Student: The target is a YCII-related domain-containing protein from Aspergillus.

Target sequence: MSFLRLSTRALPAHLLPRQHIARRTIATASKKEWLCIIPDTPSGPELRKKFRPTHMEGVGPLVQAGKLVAGGAMLATHPEEGKDLAFKGSMLVYTAETMGEVHELITSDIYAKSGVWDLGKALVVPYLSAVREPLKKE

Starting minibinder: NNITEEELQAKTQEVFDYGKEVLKGGYGKKEFFRILEAKINALGIPLSKQFGVYQRLEKLFDAYMKAKNQ

In silico complex, binder last:
């Protein structure tokens, strides 16, 4: 009966504007961190070669907005000169207020869309960063 | 959180049953997830278990839309 009342095509003012004050201030970055461990699909390591440029184009804006604060490739073995990297997946730390926002960040990535990432095996959990230092080169 | 696997499965099924009804409303994917997020949290599904629920809901949404467009 009430499906016509759902008025699904227009968001009611009380659903959106209620967030404008606090969220406009925080919208570029959340103080809540999420640890994401995302294994590659079997085809993922090969597909990374094709999609890495597009993936990195998406990463830059997120880093600049404070929405991605750590990231890297997981490997089966440490890098060796002259050998291809043995990719196994990605590690990422996003900032977001909700799981729904993290899910959108992950699924918007070309690695999710192209099948690099096996999202069915992903670990996505609230995270509290205690140490985050660059690798020292001395 | 300290819910049993059986409780988690039951709460997850309740989310999906609700999602099937919400799909009838003709929402886009973003609005569908916004509505279902409220249900997931109201049922107390632990955050550490929620991403898998989102993945299954996305599959439910996509299958529904594919079937509807025939």
């Amino acid at each position: 009966m009430s499906f016509l009342r759902l008025s699904t095509r227009a968001l009611p003012a009380h659903l959106l504007p209620r967030q404008h004050i606090a969220r406009r201030t925080i919208a570029t970055a959340s103080k809540k961190e999420w640890l994401c461990i995302i294994p590659d699909t079997p085809s993922g390591p090969e597909l990374r070669k094709k999609f890495r440029p597009t993936h990195m184009e998406g990463v830059g804006p997120l880093v600049q907005a404070g929405k991605l604060v750590a990231g890297g490739a997981m490997l089966a073995t440490h890098p060796e000169e002259g050998k291809d990297l043995a990719f196994k997946g990605s590690m990422l730390v996003y900032t977001a207020e909700t799981m729904g926002e993290v899910h959108e960040l992950i699924t918007s990535d070309i690695y999710a869309k192209s099948g690099v990432w096996d999202l069915g095996k992903a670990l996505v959990v609230p995270y509290l960063s205690a140490v985050r230092e660059p690798l020292k080169k001395e | 959180n300290n819910i049993t696997e059986e409780e988690l499965q039951a709460k997850t099924q309740e989310v999906f049953d609700y999602g099937k009804e919400v799909l009838k409303g003709g929402y886009g994917k973003k609005e569908f997830f916004r509505i279902l997020e409220a249900k997931i949290n109201a049922l107390g599904i632990p955050l550490s278990k929620q991403f898998g629920v989102y993945q299954r809901l996305e599959k439910l949404f996509d299958a529904y839309m594919k079937a509807k467009n025939q």

All structures and outcomes here are computer predictions, with nothing measured in a lab.

What does Glu37Ala do in the binder's second helix?

Tutor: Glu37 rests against the target's Thr98 and hydrogen-bonds to it and to the Gly100 backbone. With alanine, predicted binding is about the same. The binder shifts and Ala37 makes no lasting contact, so those bonds seem dispensable. The starting design remains the incumbent, the best so far.

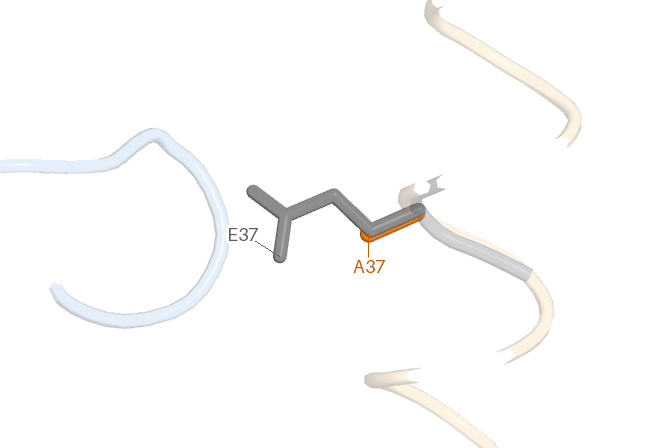
Glu37Ala, with the old binder overlaid on the new pose, shows the old side chain in gray and the new in orange; target residues, otherwise blue, are too distant to appear. Throughout, dashed lines are the polar contacts of just the one model drawn; the text goes by what most predictions agree on, which may be fewer bonds.

Student: What about Tyr27Arg with Phe51Tyr?

Tutor: Tyr27, in a loop, has no stable target contact, while Phe51 in helix 3 nestles among the target's Met99, His103, Ile106, Ala122 and Val124. Predicted affinity falls. Tyr51 hydrogen-bonds to His103 but loses Ile106, and the shifted binder gives up other contacts, including Leu47 against target Trp34. A hydroxyl may suit this largely nonpolar patch poorly, though Arg27, also without a partner, could contribute.

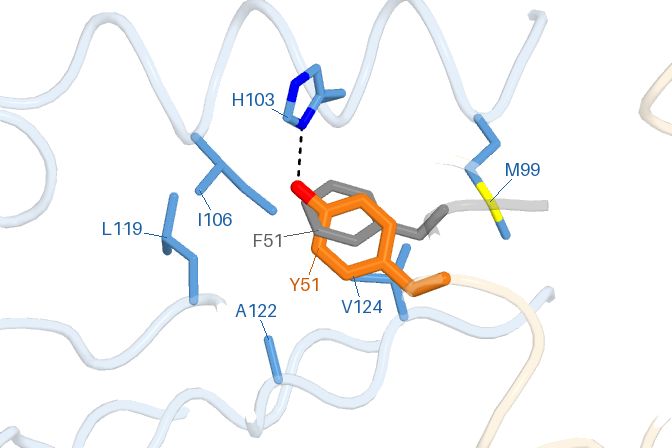
Phe51Tyr is shown among target Met99, His103, Ile106, Ala122 and Val124.

Student: And Ser48Phe?

Tutor: This loop serine grazes the target's strand at Val124, Val125 and Pro126. The candidate is inferior by the score. Phe48 lies against target Leu123 and Val125, but the binder moves, so accommodating the ring may compromise the overall fit.

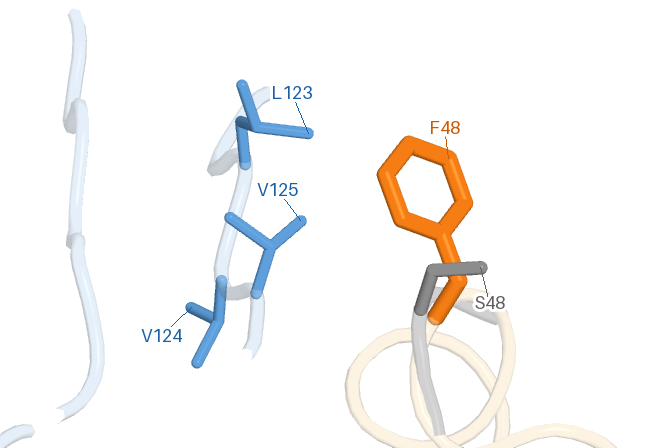
Ser48Phe appears beside target Leu123, Val124 and Val125.

Student: How do Phe51Arg and Glu58Lys fare together?

Tutor: Phe51 occupies the patch around target Ile106, and Glu58, further along helix 3, brushes target His103 and Thr107. Predicted binding is far weaker, and no reliable pose emerges. Burying a charge among nonpolar side chains is a likely cause, but the charge reversal at 58 may also matter.

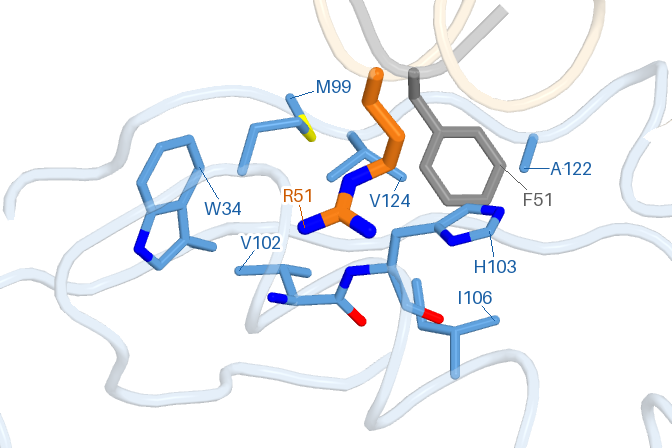
Phe51Arg, overlaid on the earlier pose, is shown with target Trp34, Met99, His103, Ile106 and Val124.

Student: What happens with Lys30Thr?

Tutor: Lys30, in helix 2, only just reaches the target's Glu104. Predicted affinity is essentially unchanged. The pose shifts and threonine finds no regular partner, suggesting that the original contact adds little here.

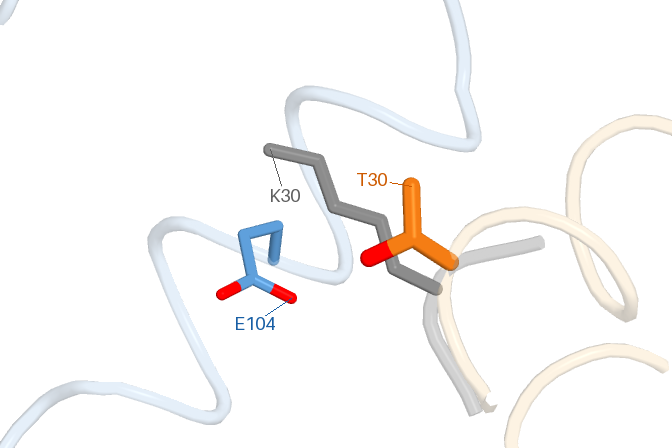
Lys30Thr is drawn with target Glu104.

Student: And Gln50Trp?

Tutor: Gln50, in helix 3, leans on the target's Met99. Tryptophan makes predicted binding weaker. It still meets Met99, but the binder moves and its Glu37 loses the hydrogen bonds to Thr98 and Gly100. Since those seem dispensable, a poor fit for the bulky ring is the likelier explanation.

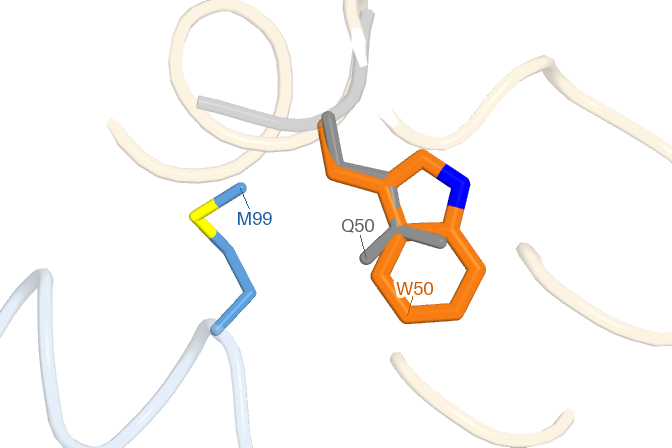
Gln50Trp is shown beside target Met99.

Student: What does Gly25His do?

Tutor: Gly25, in helix 1, has a glancing contact with the target's Leu6. This candidate is about level with the incumbent by the score. In the shifted pose, histidine has no lasting hold on the target, so the position looks peripheral.

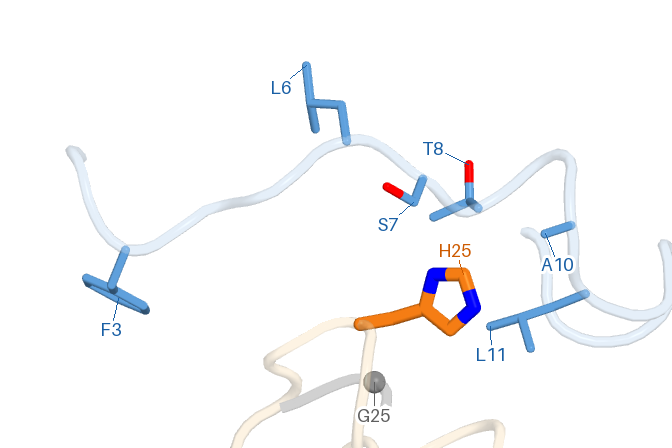
Gly25His appears with target Phe3, Leu6, Ser7, Thr8, Ala10 and Leu11.

Student: How about Tyr54His with Glu58Asn?

Tutor: Tyr54, in helix 3, covers Met99, Gly100 and His103 on the target's helix, while Glu58 skims His103 and Thr107. Predicted affinity falls sharply. His54 keeps Met99 and His103 but loses Gly100. As the binder shifts, its Asn58 and Gln55 settle against His103 and its Phe33 lets go. A smaller, more polar ring probably covers this helix less well, though the substitutions' effects cannot be separated.

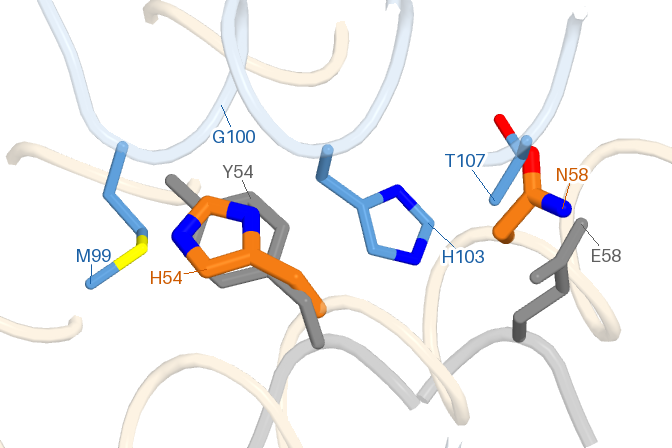
Tyr54His and Glu58Asn are shown with target Met99, Gly100, His103 and Thr107.

Student: And Lys24Trp?

Tutor: Lys24, in helix 1, makes no consistent contact with the target. Predicted binding is weaker. Tryptophan makes none either, although the pose changes and binder Glu37 loses its bond to the Gly100 backbone. The contacts do not really explain this result.

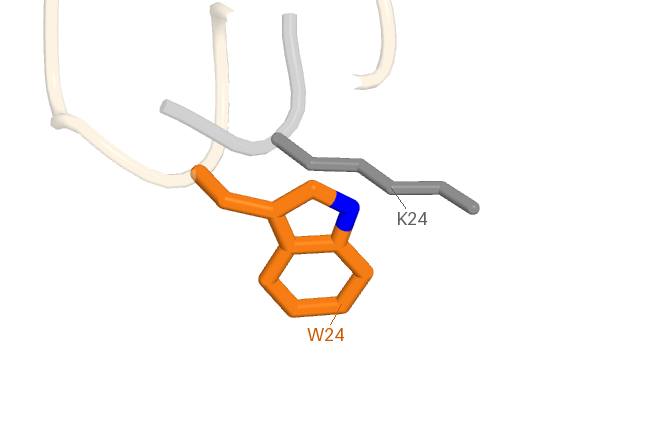
Lys24Trp is shown with the old binder overlaid on the new pose and no target residue within drawing range.

Student: What about Ser48Asp?

Tutor: Ser48 sits at the edge of target Val124, Val125 and Pro126. Predicted affinity rises, and this candidate becomes the incumbent. The pose adjusts, with Asp48 resting against Val125. Phenylalanine reaches that valine too, so a short polar side chain may simply fit this loop better than a large ring.

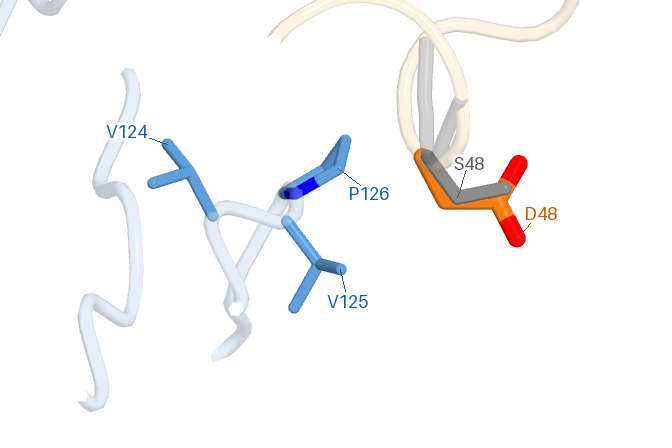
Ser48Asp appears beside target Val124, Val125 and Pro126.

Student: With Asp48 in place, what does Phe51Val do?

Tutor: Phe51 spans from Met99, His103 and Ile106 on the target's helix across to Ala122 and Val124. The candidate is far inferior by the score, with no dependable pose. Valine is nonpolar but short, which suggests that this patch needs the ring's reach as well as its hydrophobicity.

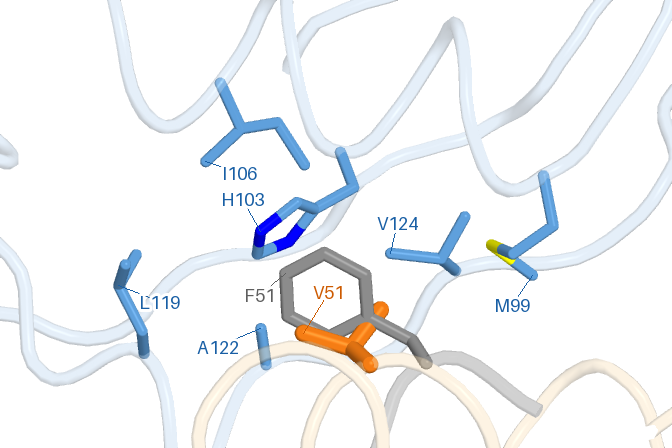
Phe51Val is drawn among target Met99, His103, Ile106, Ala122 and Val124.

Student: And Tyr54Phe?

Tutor: Tyr54 lies over target Met99, Gly100 and His103. Predicted binding is stronger, so Phe54 joins Asp48 in the incumbent. The ring keeps the same partners. Binder Glu37 trades its hydrogen bond with Thr98 for one with the Met99 backbone, and binder Glu58 loses one to His103. The surface probably prefers a nonpolar ring, which can lie close where Gly100 has no side chain.

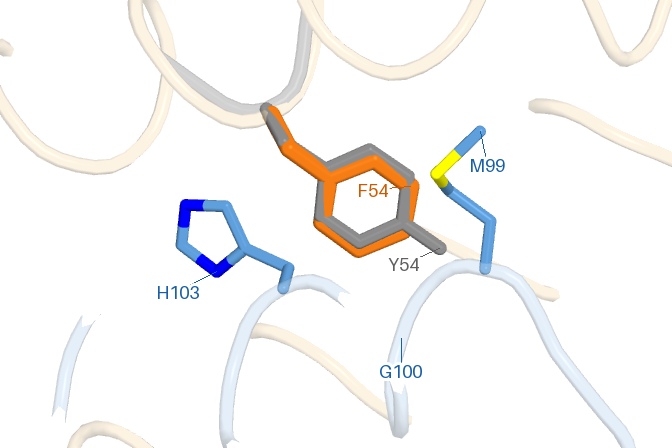
Tyr54Phe, with the old binder overlaid on the new pose, is shown against target Met99, Gly100 and His103.

Student: What comes of Phe33Met with Glu58Asp?

Tutor: Phe33, in helix 2, presses on the target's His103, while Glu58 lightly touches His103 and Thr107. The pair is superior by the score, and both carry forward. Met33 only grazes His103, whereas Asp58 now sits against it. Packing around that histidine may be better balanced, but neither substitution can take the credit alone.

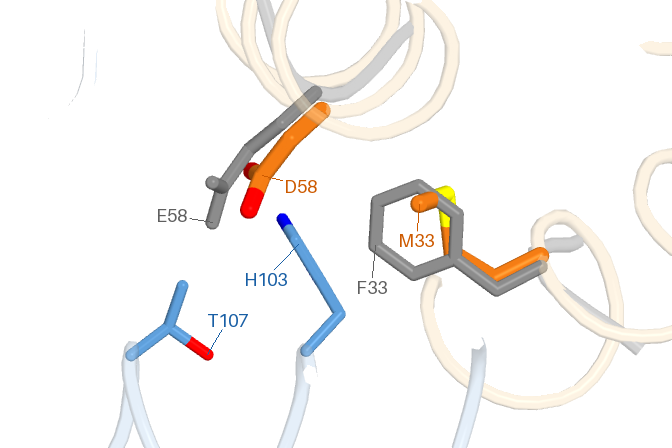
Glu58Asp and Phe33Met appear with target His103 and Thr107.

Student: How about Phe16Leu with Gln55Val?

Tutor: Phe16, in helix 1, has no regular target partner. Gln55, in helix 3, hydrogen-bonds to target His103 and lies against it and Leu119. Predicted affinity rises, and the incumbent takes both substitutions. Val55 keeps only Leu119, a plausible match for a nonpolar side chain. Leu16 stays off the interface but could act through the binder's own packing, so the cause is unresolved.

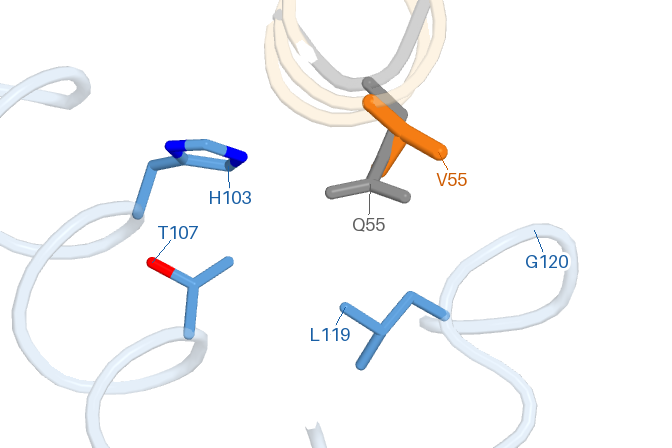
Gln55Val is shown with target His103, Thr107, Leu119 and Gly120.

Student: And Met33Leu?

Tutor: Met33 makes only faint contact with target His103. Predicted binding hardly changes, so methionine stays. Leucine's contact is similarly faint, suggesting that either nonpolar side chain serves.

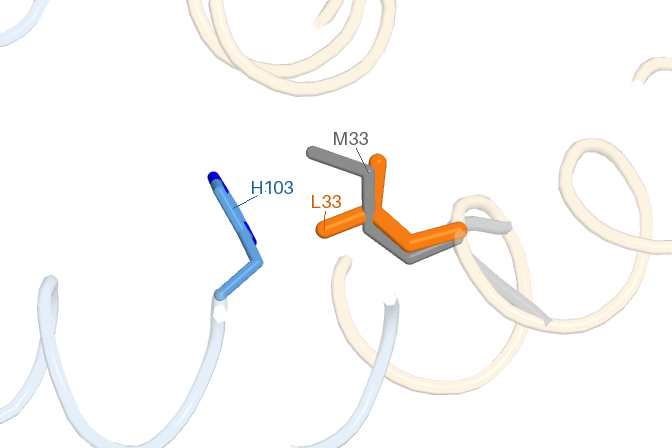
Met33Leu appears near target His103, with the old binder overlaid on the new pose.

Student: What do Leu47Tyr and Phe54Gly do?

Tutor: Leu47, in the loop, rests on target Trp34 and Pro126, and Phe54 covers Met99, Gly100 and His103. Predicted binding is much weaker. Tyr47 keeps leucine's partners, but Gly54 scarcely reaches His103 and binder Asp48 loses Val125. Gains elsewhere, such as binder Lys30 against Glu104, do not compensate. Losing the ring is the likely cause, and glycine can also loosen a helix, though Tyr47 may share the blame.

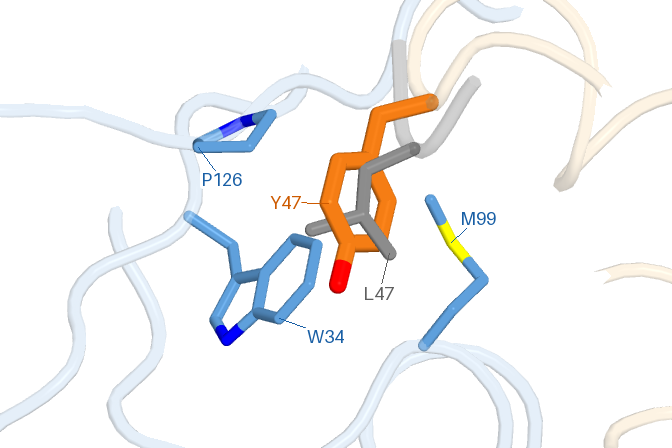
Leu47Tyr is drawn with target Trp34, Met99 and Pro126.

Student: Which candidate is best overall?

Tutor: The one carrying Phe16Leu, Phe33Met, Ser48Asp, Tyr54Phe, Gln55Val and Glu58Asp. It is far superior to the start by the score, and its interface is predicted with confidence.

Its sequence: NNITEEELQAKTQEVLDYGKEVLKGGYGKKEFMRILEAKINALGIPLDKQFGVFVRLDKLFDAYMKAKNQ

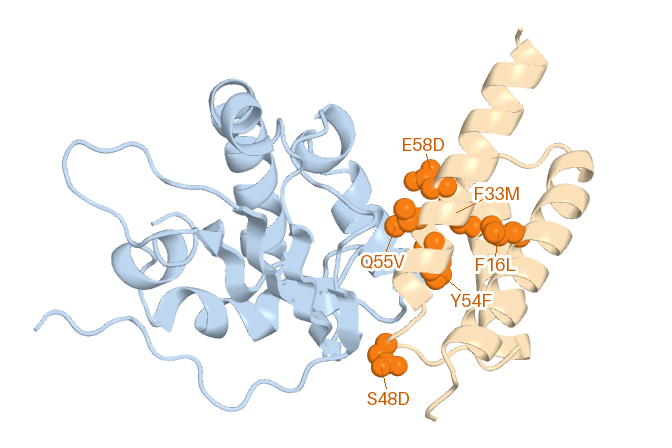
The whole complex shows the target in pale blue and the binder in pale orange, with side chains that differ from the start as orange spheres.

Student: So what does this target want from a binder?

Tutor: The predictions favor a nonpolar face on helix 3, with Phe51 reaching between the target's helix and strand and Phe54 covering Met99, Gly100 and His103. They also favor a short polar residue, Asp48, against target Val125. The best design keeps Leu47 on Trp34 and Pro126, and Gln50 on Met99. Its Val55 against Leu119 and Asp58 against His103 are supported only as parts of paired substitutions. Binder Lys30 forms a salt bridge with Glu104 and Glu37 bonds to the Gly100 backbone, though both seem replaceable in the starting design.

The predictions argue against shrinking the rings at 51 and 54 or making them more polar, with only Phe51Val and Tyr54Phe isolating those effects. They also disfavor bulky aromatics at 24, 48 and 50.